Designing a minibinder against a DCC family thiol-disulfide oxidoreductase

The target is a thiol-disulfide oxidoreductase DCC family protein from a Bacteroidota bacterium.

Target sequence: MAKIIKLKKNMVEDLTSPVVLYDGVCNFCNVLVNFIIRRDKQKMILFAPIQSREARMLLRSLDEPFVSLNTVYLIEDKKVYKRSTAVFKTIALLPYPWKIISYLSILPVNFTDSIYKIIAKHRYRLFGKKDEVVKPDEAVKERFITPG

Starting binder sequence: PFEEFKKIFKKLHDVFNSPDFSKFNDVRIEFLKEYEKNKDKDDEKAIEIFDEFLEELMSLINKYYDKYKDDPDFKKIEEALDELFELRKKLHQ

Modelled complex:
């Protein structure tokens, strides 16, 4: 069962689960989040919208003064990972065979970030207004830090 | 949506005129100028300009949080950010 953590001022030390920060209006990000939720059988990964107060508090407390809406973040072990690195490290938390995808991180980070930035820049053109971008629903809302 | 931005910023008129928050006002002014140039020409560009503004606004809020976290006017800026993100959901539909 995923552990829902209500964060209070600068309580990063209470955070025990990895947290993915994502852009809720981004179809690519929603596809990625849903893929991870369906494969995270141990329900260890939590999610928060990047614009949420909780996400801002987490990033500030870890000395991340800039927020990019085009960036996926992973907070793990009091460290902030960004873009393709965040994606690969998040996938590395999944069981096999999905974990194998994380091995693409052996490629140079400048290269994988360049690909990430292209996808992120054109995300709505590439992923469109898919009739079903799978939205977080009642079955998975417990995986989200302070929903709404 | 340009009128909704103006309504949100009008609530903050006195806050933006304060010397303490001049950098926030500079970001607001640049946003309105660039958004107005593009709003009738290129919807994708206008949305990108709005997202860049939100990134700058969040960055300033994070930078000055420890200095102003107990200031009621700073809290009004944070509330305006929440309103702007609700408007952002509409613009991306």
């Amino acid at each position: 069962m995923a552990k829902i953590i209500k964060l209070k001022k600068n309580m990063v030390e209470d955070l025990t689960s990895p947290v993915v920060l994502y852009d809720g209006v981004c179809n690519f990000c929603n596809v990625l989040v849903n893929f991870i939720i369906r494969r995270d059988k141990q329900k260890m990964i939590l999610f928060a919208p990047i614009q949420s107060r909780e996400a801002r508090m987490l990033l500030r407390s870890l000395d991340e003064p800039f927020v990019s809406l085009n960036t996926v973040y992973l907070i793990e072990d009091k460290k902030v990972y960004k873009r393709s690195t965040a994606v690969f490290k998040t996938i590395a938390l999944l069981p096999y065979p999905w974990k194998i995808i994380s091995y693409l991180s052996i490629l140079p980070v400048n290269f994988t970030d360049s690909i990430y930035k292209i996808i992120a820049k054109h995300r709505y053109r590439l992923f469109g207004k898919k009739d079903e971008v799978v939205k977080p629903d009642e079955a998975v809302k417990e995986r989200f830090i302070t929903p709404g | 949506p340009f009128e909704e931005f103006k309504k949100i910023f009008k609530k903050l008129h006195d806050v933006f005129n304060s010397p303490d928050f001049s950098k926030f006002n500079d970001v607001r002014i640049e946003f309105l100028k660039e958004y107005e140039k593009n709003k009738d020409k290129d919807d994708e560009k206008a949305i990108e300009i709005f997202d860049e503004f939100l990134e700058e606004l969040m960055s300033l809020i994070n930078k000055y949080y420890d200095k102003y976290k107990d200031d009621p006017d700073f809290k009004k800026i944070e509330e305006a950010l929440d309103e702007l993100f609700e408007l952002r959901k509409k613009l991306h539909q």

All structures and binding effects described here are computed predictions, not measurements.

The first candidate is E44P+E55K+Y65H+R88K. Binder E55 rests against target S68 and L69 and hydrogen-bonds to the L69 backbone. Binder Y65 meets target R60, binder R88 forms a salt bridge with target D23, and binder E44 has no steady partner. Do these changes undermine the starting design?

Result: Yes, severely, by prediction. No reliable binding arrangement emerges. Reversing the charge at position 55 may contribute, but the changes cannot be separated.

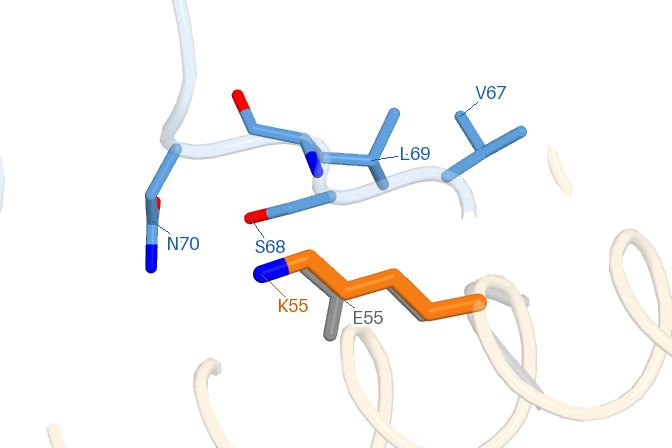
E55K is overlaid on the earlier pose beside target V67, S68, L69 and N70, with the old side chain gray, the new one orange and target residues blue. Throughout, dashed lines are the polar contacts of just the one model drawn; a bond that most other predictions lack is treated as absent in the text.

In E44D+L81M+R88I, two interface residues change: binder L81 leans on target R56, while binder R88 pairs with target D23 and touches target L69. Does this candidate lose affinity?

Result: Yes, predicted affinity falls sharply. The binder finds no dependable placement, possibly in part because isoleucine cannot form a salt bridge.

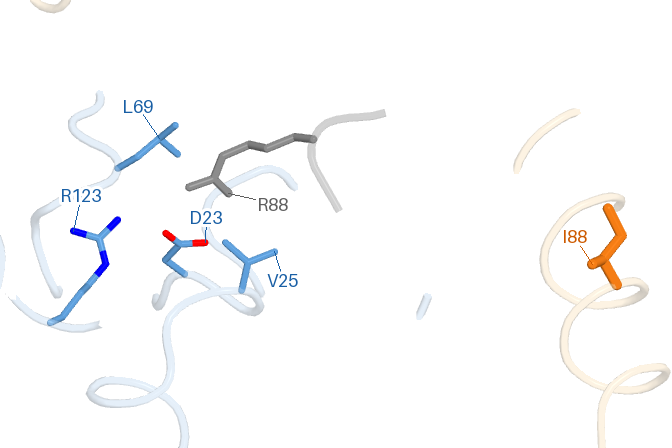
R88I is overlaid on the earlier pose near target D23, V25, L69 and R123.

E55D keeps the charge beside target S68 and L69 but shortens the side chain by one carbon. Should it bind worse than the current lead, still the starting design?

Result: Yes, it is expected to bind far worse. The model cannot place it with confidence, suggesting that this version of the binder needs glutamate's reach.

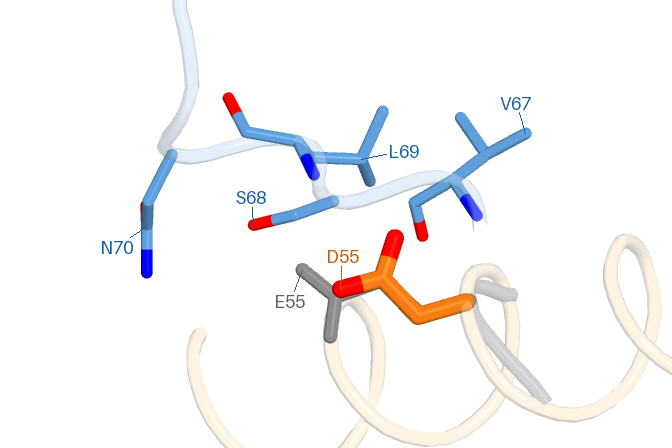
E55D is overlaid on the earlier pose beside target V67 through N70.

E79D makes the same shortening on binder helix 4, where E79 has no lasting contact with the target. What does it do to the strength of the complex?

Result: It strengthens the modelled complex, and this candidate becomes the current lead. Binder D79 forms a salt bridge with target R53, and binder E78 gains a backbone hydrogen bond with that arginine, although binder R88 leaves target L69. The shorter acid probably places its charge better for pairing.

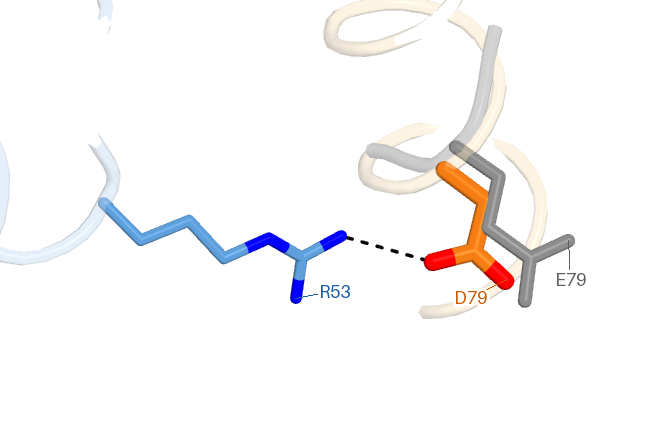
E79D is shown with target R53.

Now consider E55L+S59P+N62T+E78Y. Binder E55 and S59 lie along the target loop from F66 to L69, while binder N62 and E78 hydrogen-bond to target R60 and R53, respectively. If built, would this candidate beat the current lead?

Result: Probably not; it is predicted to fall far short. The binder sits differently, and none of the new residues holds a steady contact. Lost polar bonds and a proline within helix 3 are both plausible causes.

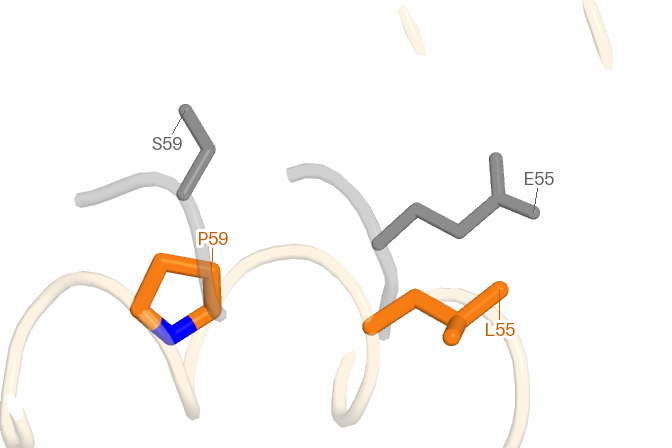
E55L and S59P are shown with the old binder overlaid on the new pose.

Next comes I47L+E55D+K63L+K89A. Binder I47 and K63 lack steady partners, binder E55 holds target S68 and L69, and binder K89 only grazes target V25 and Q51. Is the combination favourable for binding?

Result: Yes, it is computed to be favourable, and it becomes the current lead. The binder shifts. Its D55 hydrogen-bonds to target S68 as well as the L69 backbone, its L63 settles against target P65 and F66, and its A89 meets target D131 and makes a backbone hydrogen bond with target K129. The salt bridge to target D23 is lost. Since E55D alone hurts the starting design, aspartate seems to need this new setting, perhaps including leucine on the nonpolar rings nearby.

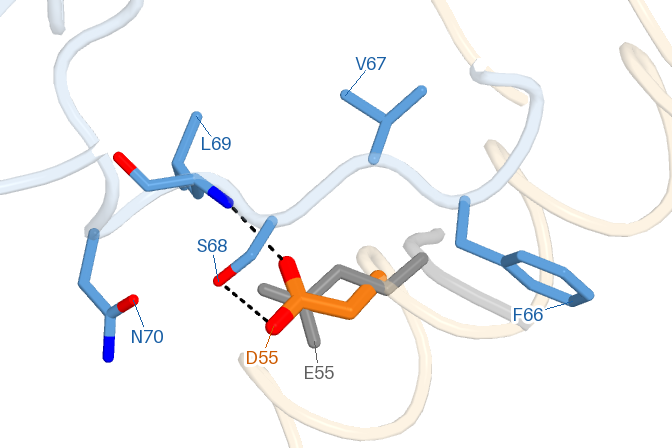
E55D is shown with target F66 through N70.

D55E+L63K+D79E+A89K restores starting residues at positions now engaging target S68 and L69, P65 and F66, R53, and K129 and D131, respectively. Does it undermine what the current lead does well?

Result: Yes, predicted binding suffers greatly. The binder shifts, its K63 has no steady partner, and its E79 only brushes target R53. Binder R88 regains target D23, so that salt bridge apparently cannot make up for the losses.

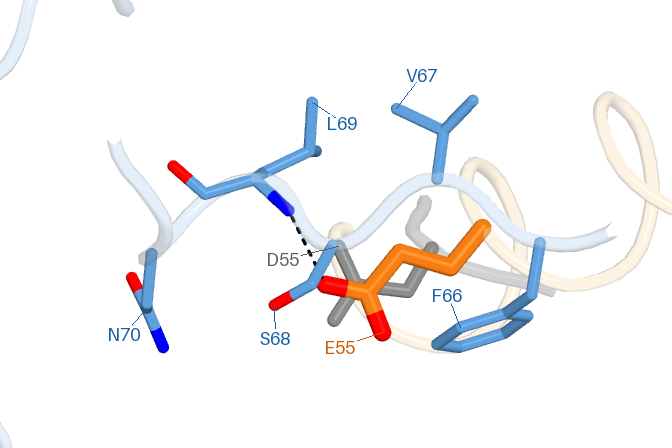
D55E is shown with target F66 through N70.

Take N17E+D51I+D55S+A89P. Binder N17 has no regular contact, binder D51 skims target L69, binder D55 bonds to target S68 and L69, and binder A89 engages target K129 and D131. Does this candidate lose affinity?

Result: Yes, modelled affinity drops. Binder I51 gains contact with target L69 and Y124, but binder S55 keeps only the L69 backbone bond and binder P89 disengages. Both backbone bonds with target K129 disappear, perhaps because proline constrains the chain. The added nonpolar contact seems insufficient compensation.

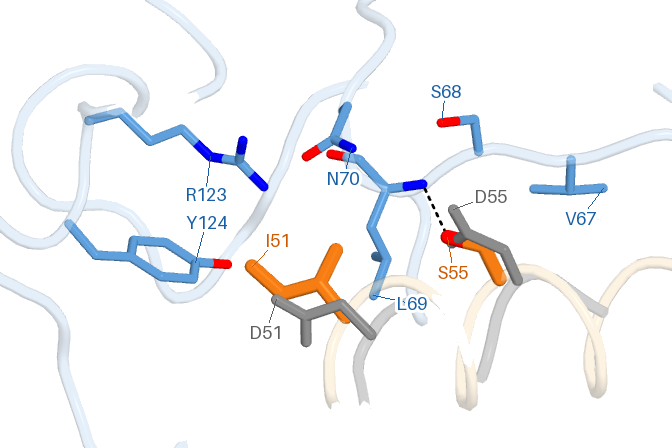
D55S and D51I are shown with target V67 through N70, R123 and Y124.

In N17Q+A46M+F85L, only binder F85 has steady partners, target Q51 and L69. Should this candidate bind worse than the current lead?

Result: No, it is predicted to bind better, and all three changes are carried forward. Binder L85 keeps the same partners, while binder M58 loses target I50. Leucine may fit more comfortably than the ring, but the contacts do not explain the gain or assign it to one change.

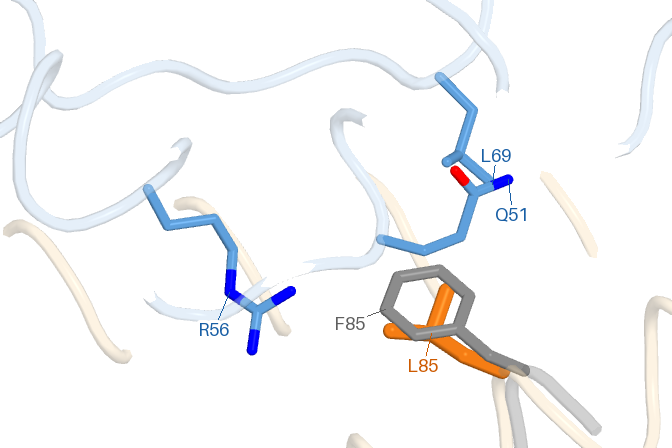
F85L is shown with target Q51, R56 and L69.

D55E alone lengthens the acid that hydrogen-bonds to target S68 and the L69 backbone. What does that do to the strength of the complex?

Result: It weakens the computed complex. Binder E55 keeps the backbone bond but loses the bond to target S68. Binder L85 and R88 also part from target L69 and Y124, respectively. The preferred length at position 55 appears to depend on the surrounding interface, which now suits aspartate.

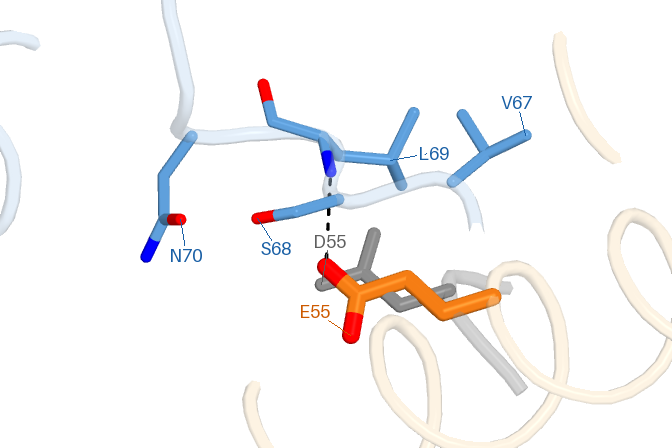
D55E is shown with target V67 through N70.

Turn to D55T+D66I+D82S+L91E. Binder D55 holds target S68 and L69, binder D66 lightly touches target R60, binder D82 bridges target R53 and R56, and binder L91 shares a backbone bond with target K129. If built, would this candidate outdo the current lead?

Result: Probably not; expected binding is far weaker. No trustworthy arrangement is found. Removing acids that face the target's arginines is a plausible cause.

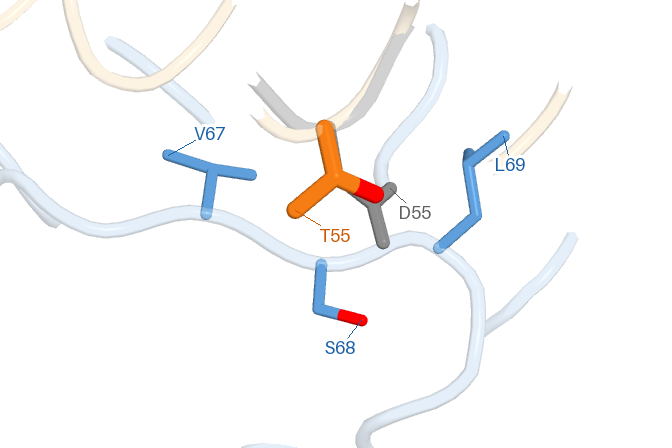
D55T is overlaid on the earlier pose beside target V67, S68 and L69.

In E48N+D66Y+D82K, binder E48 and D66 only graze target K121 and R60, respectively, whereas binder D82 pairs with target R53 and R56. Are these changes favourable?

Result: No, they are predicted to be strongly unfavourable. The complex has no reliable geometry. Lysine facing two arginines would probably be repelled, though that change is not tested alone.

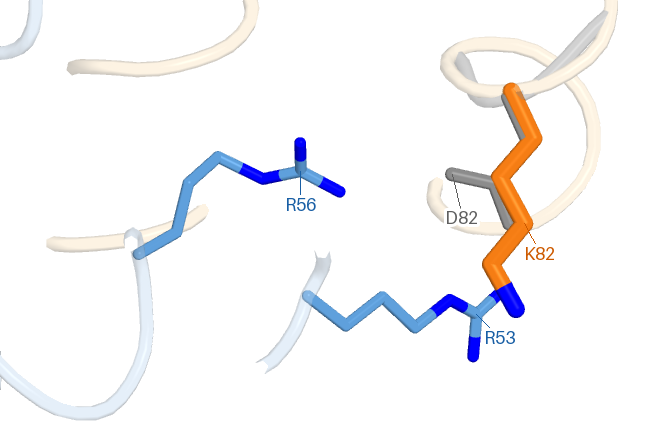
D82K is overlaid on the earlier pose beside target R53 and R56.

L81V trims the binder side chain lying against target R56. Does it undermine the current lead?

Result: Yes, and the modelled loss is large. Binder V81 scarcely reaches target R56, the binder shifts, and its E78 loses the backbone bond with target R53. Leucine's length probably supports this patch, and valine is also less suited to a helix.

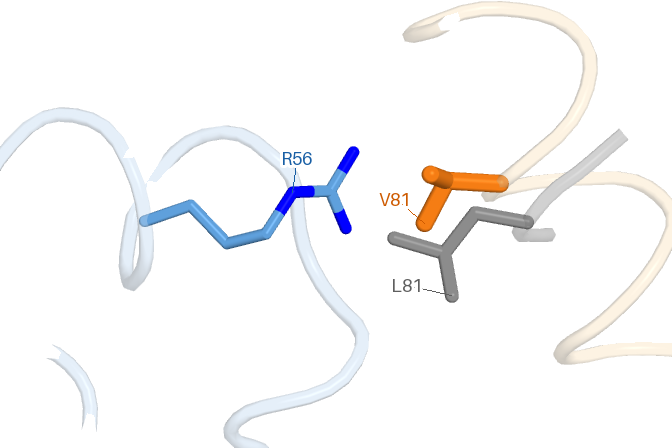
L81V is shown with target R56.

In E4K+E56Q+N62D+I77V, only binder N62 has steady contacts: it hydrogen-bonds to target R60 and the R56 backbone, and touches target P65. Does this candidate lose affinity?

Result: Yes, computed affinity falls steeply. The binder's placement becomes uncertain. Aspartate might attract an arginine, but it cannot donate a hydrogen bond to a backbone carbonyl as asparagine can. That may matter here, as may the accompanying changes.

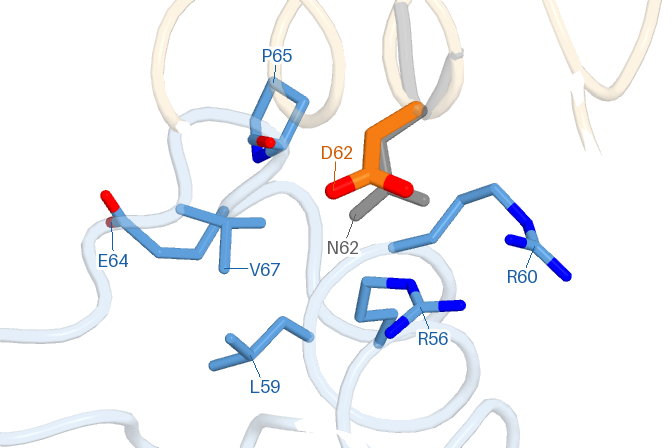
N62D is overlaid on the earlier pose among target R56, L59, R60, E64, P65 and V67.

Consider E44N+D51Y+D55L+D82N. Binder E44 skims target H122 and R125, and binder D51 skims target L69 and Y124. Binder D55 bonds to target S68 and L69, and binder D82 to target R53 and R56. Should this candidate bind worse than the current lead?

Result: Yes, far worse, by prediction. No convincing arrangement appears, plausibly because leucine's side chain cannot hydrogen-bond and asparagine cannot form salt bridges.

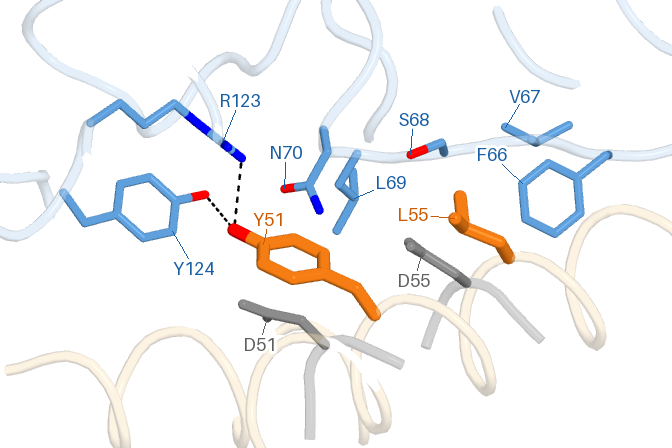
D55L and D51Y are shown with target F66 through N70, R123 and Y124.

The best design overall carries N17Q+A46M+I47L+E55D+K63L+E79D+F85L+K89A and is predicted to bind far better than the starting design.

Final binder sequence: PFEEFKKIFKKLHDVFQSPDFSKFNDVRIEFLKEYEKNKDKDDEKMLEIFDEFLDELMSLINLYYDKYKDDPDFKKIEDALDELLELRAKLHQ

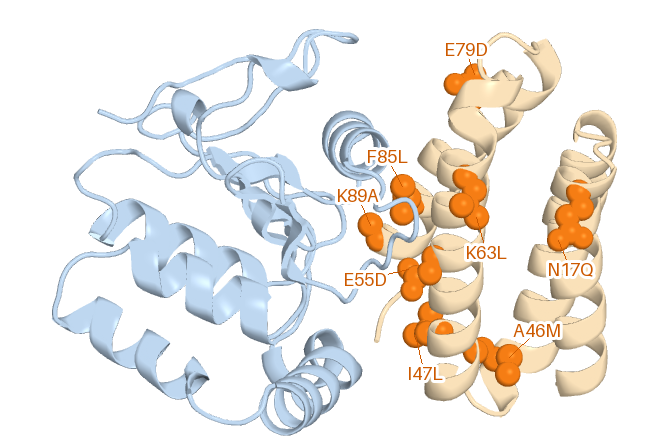
The final complex shows the target in pale blue and the binder in pale orange, with side chains that differ from the start as orange spheres.

What, then, does this target want? Against its R53, R56 and R60, the predictions favour aspartates at binder positions 79 and 82, leucine's reach at 81, and a hydrogen-bonding asparagine at 62. Along the target loop from P65 to L69, they favour nonpolar binder residues L54, M58, L63 and L85, with hydrogen bonds from binder S59 and D55, the latter preferred only in the shifted interface. Near target K129, they favour backbone bonding at binder A89 and L91.

The evidence is most direct at binder positions 55, 79 and 81, where single changes are compared; the rest is inferred from combinations and modelled contacts. The predictions discourage shortening 81 and, less certainly, removing or reversing the charge at 55 or 82, placing an acid at 62, or putting proline into the contacting helices.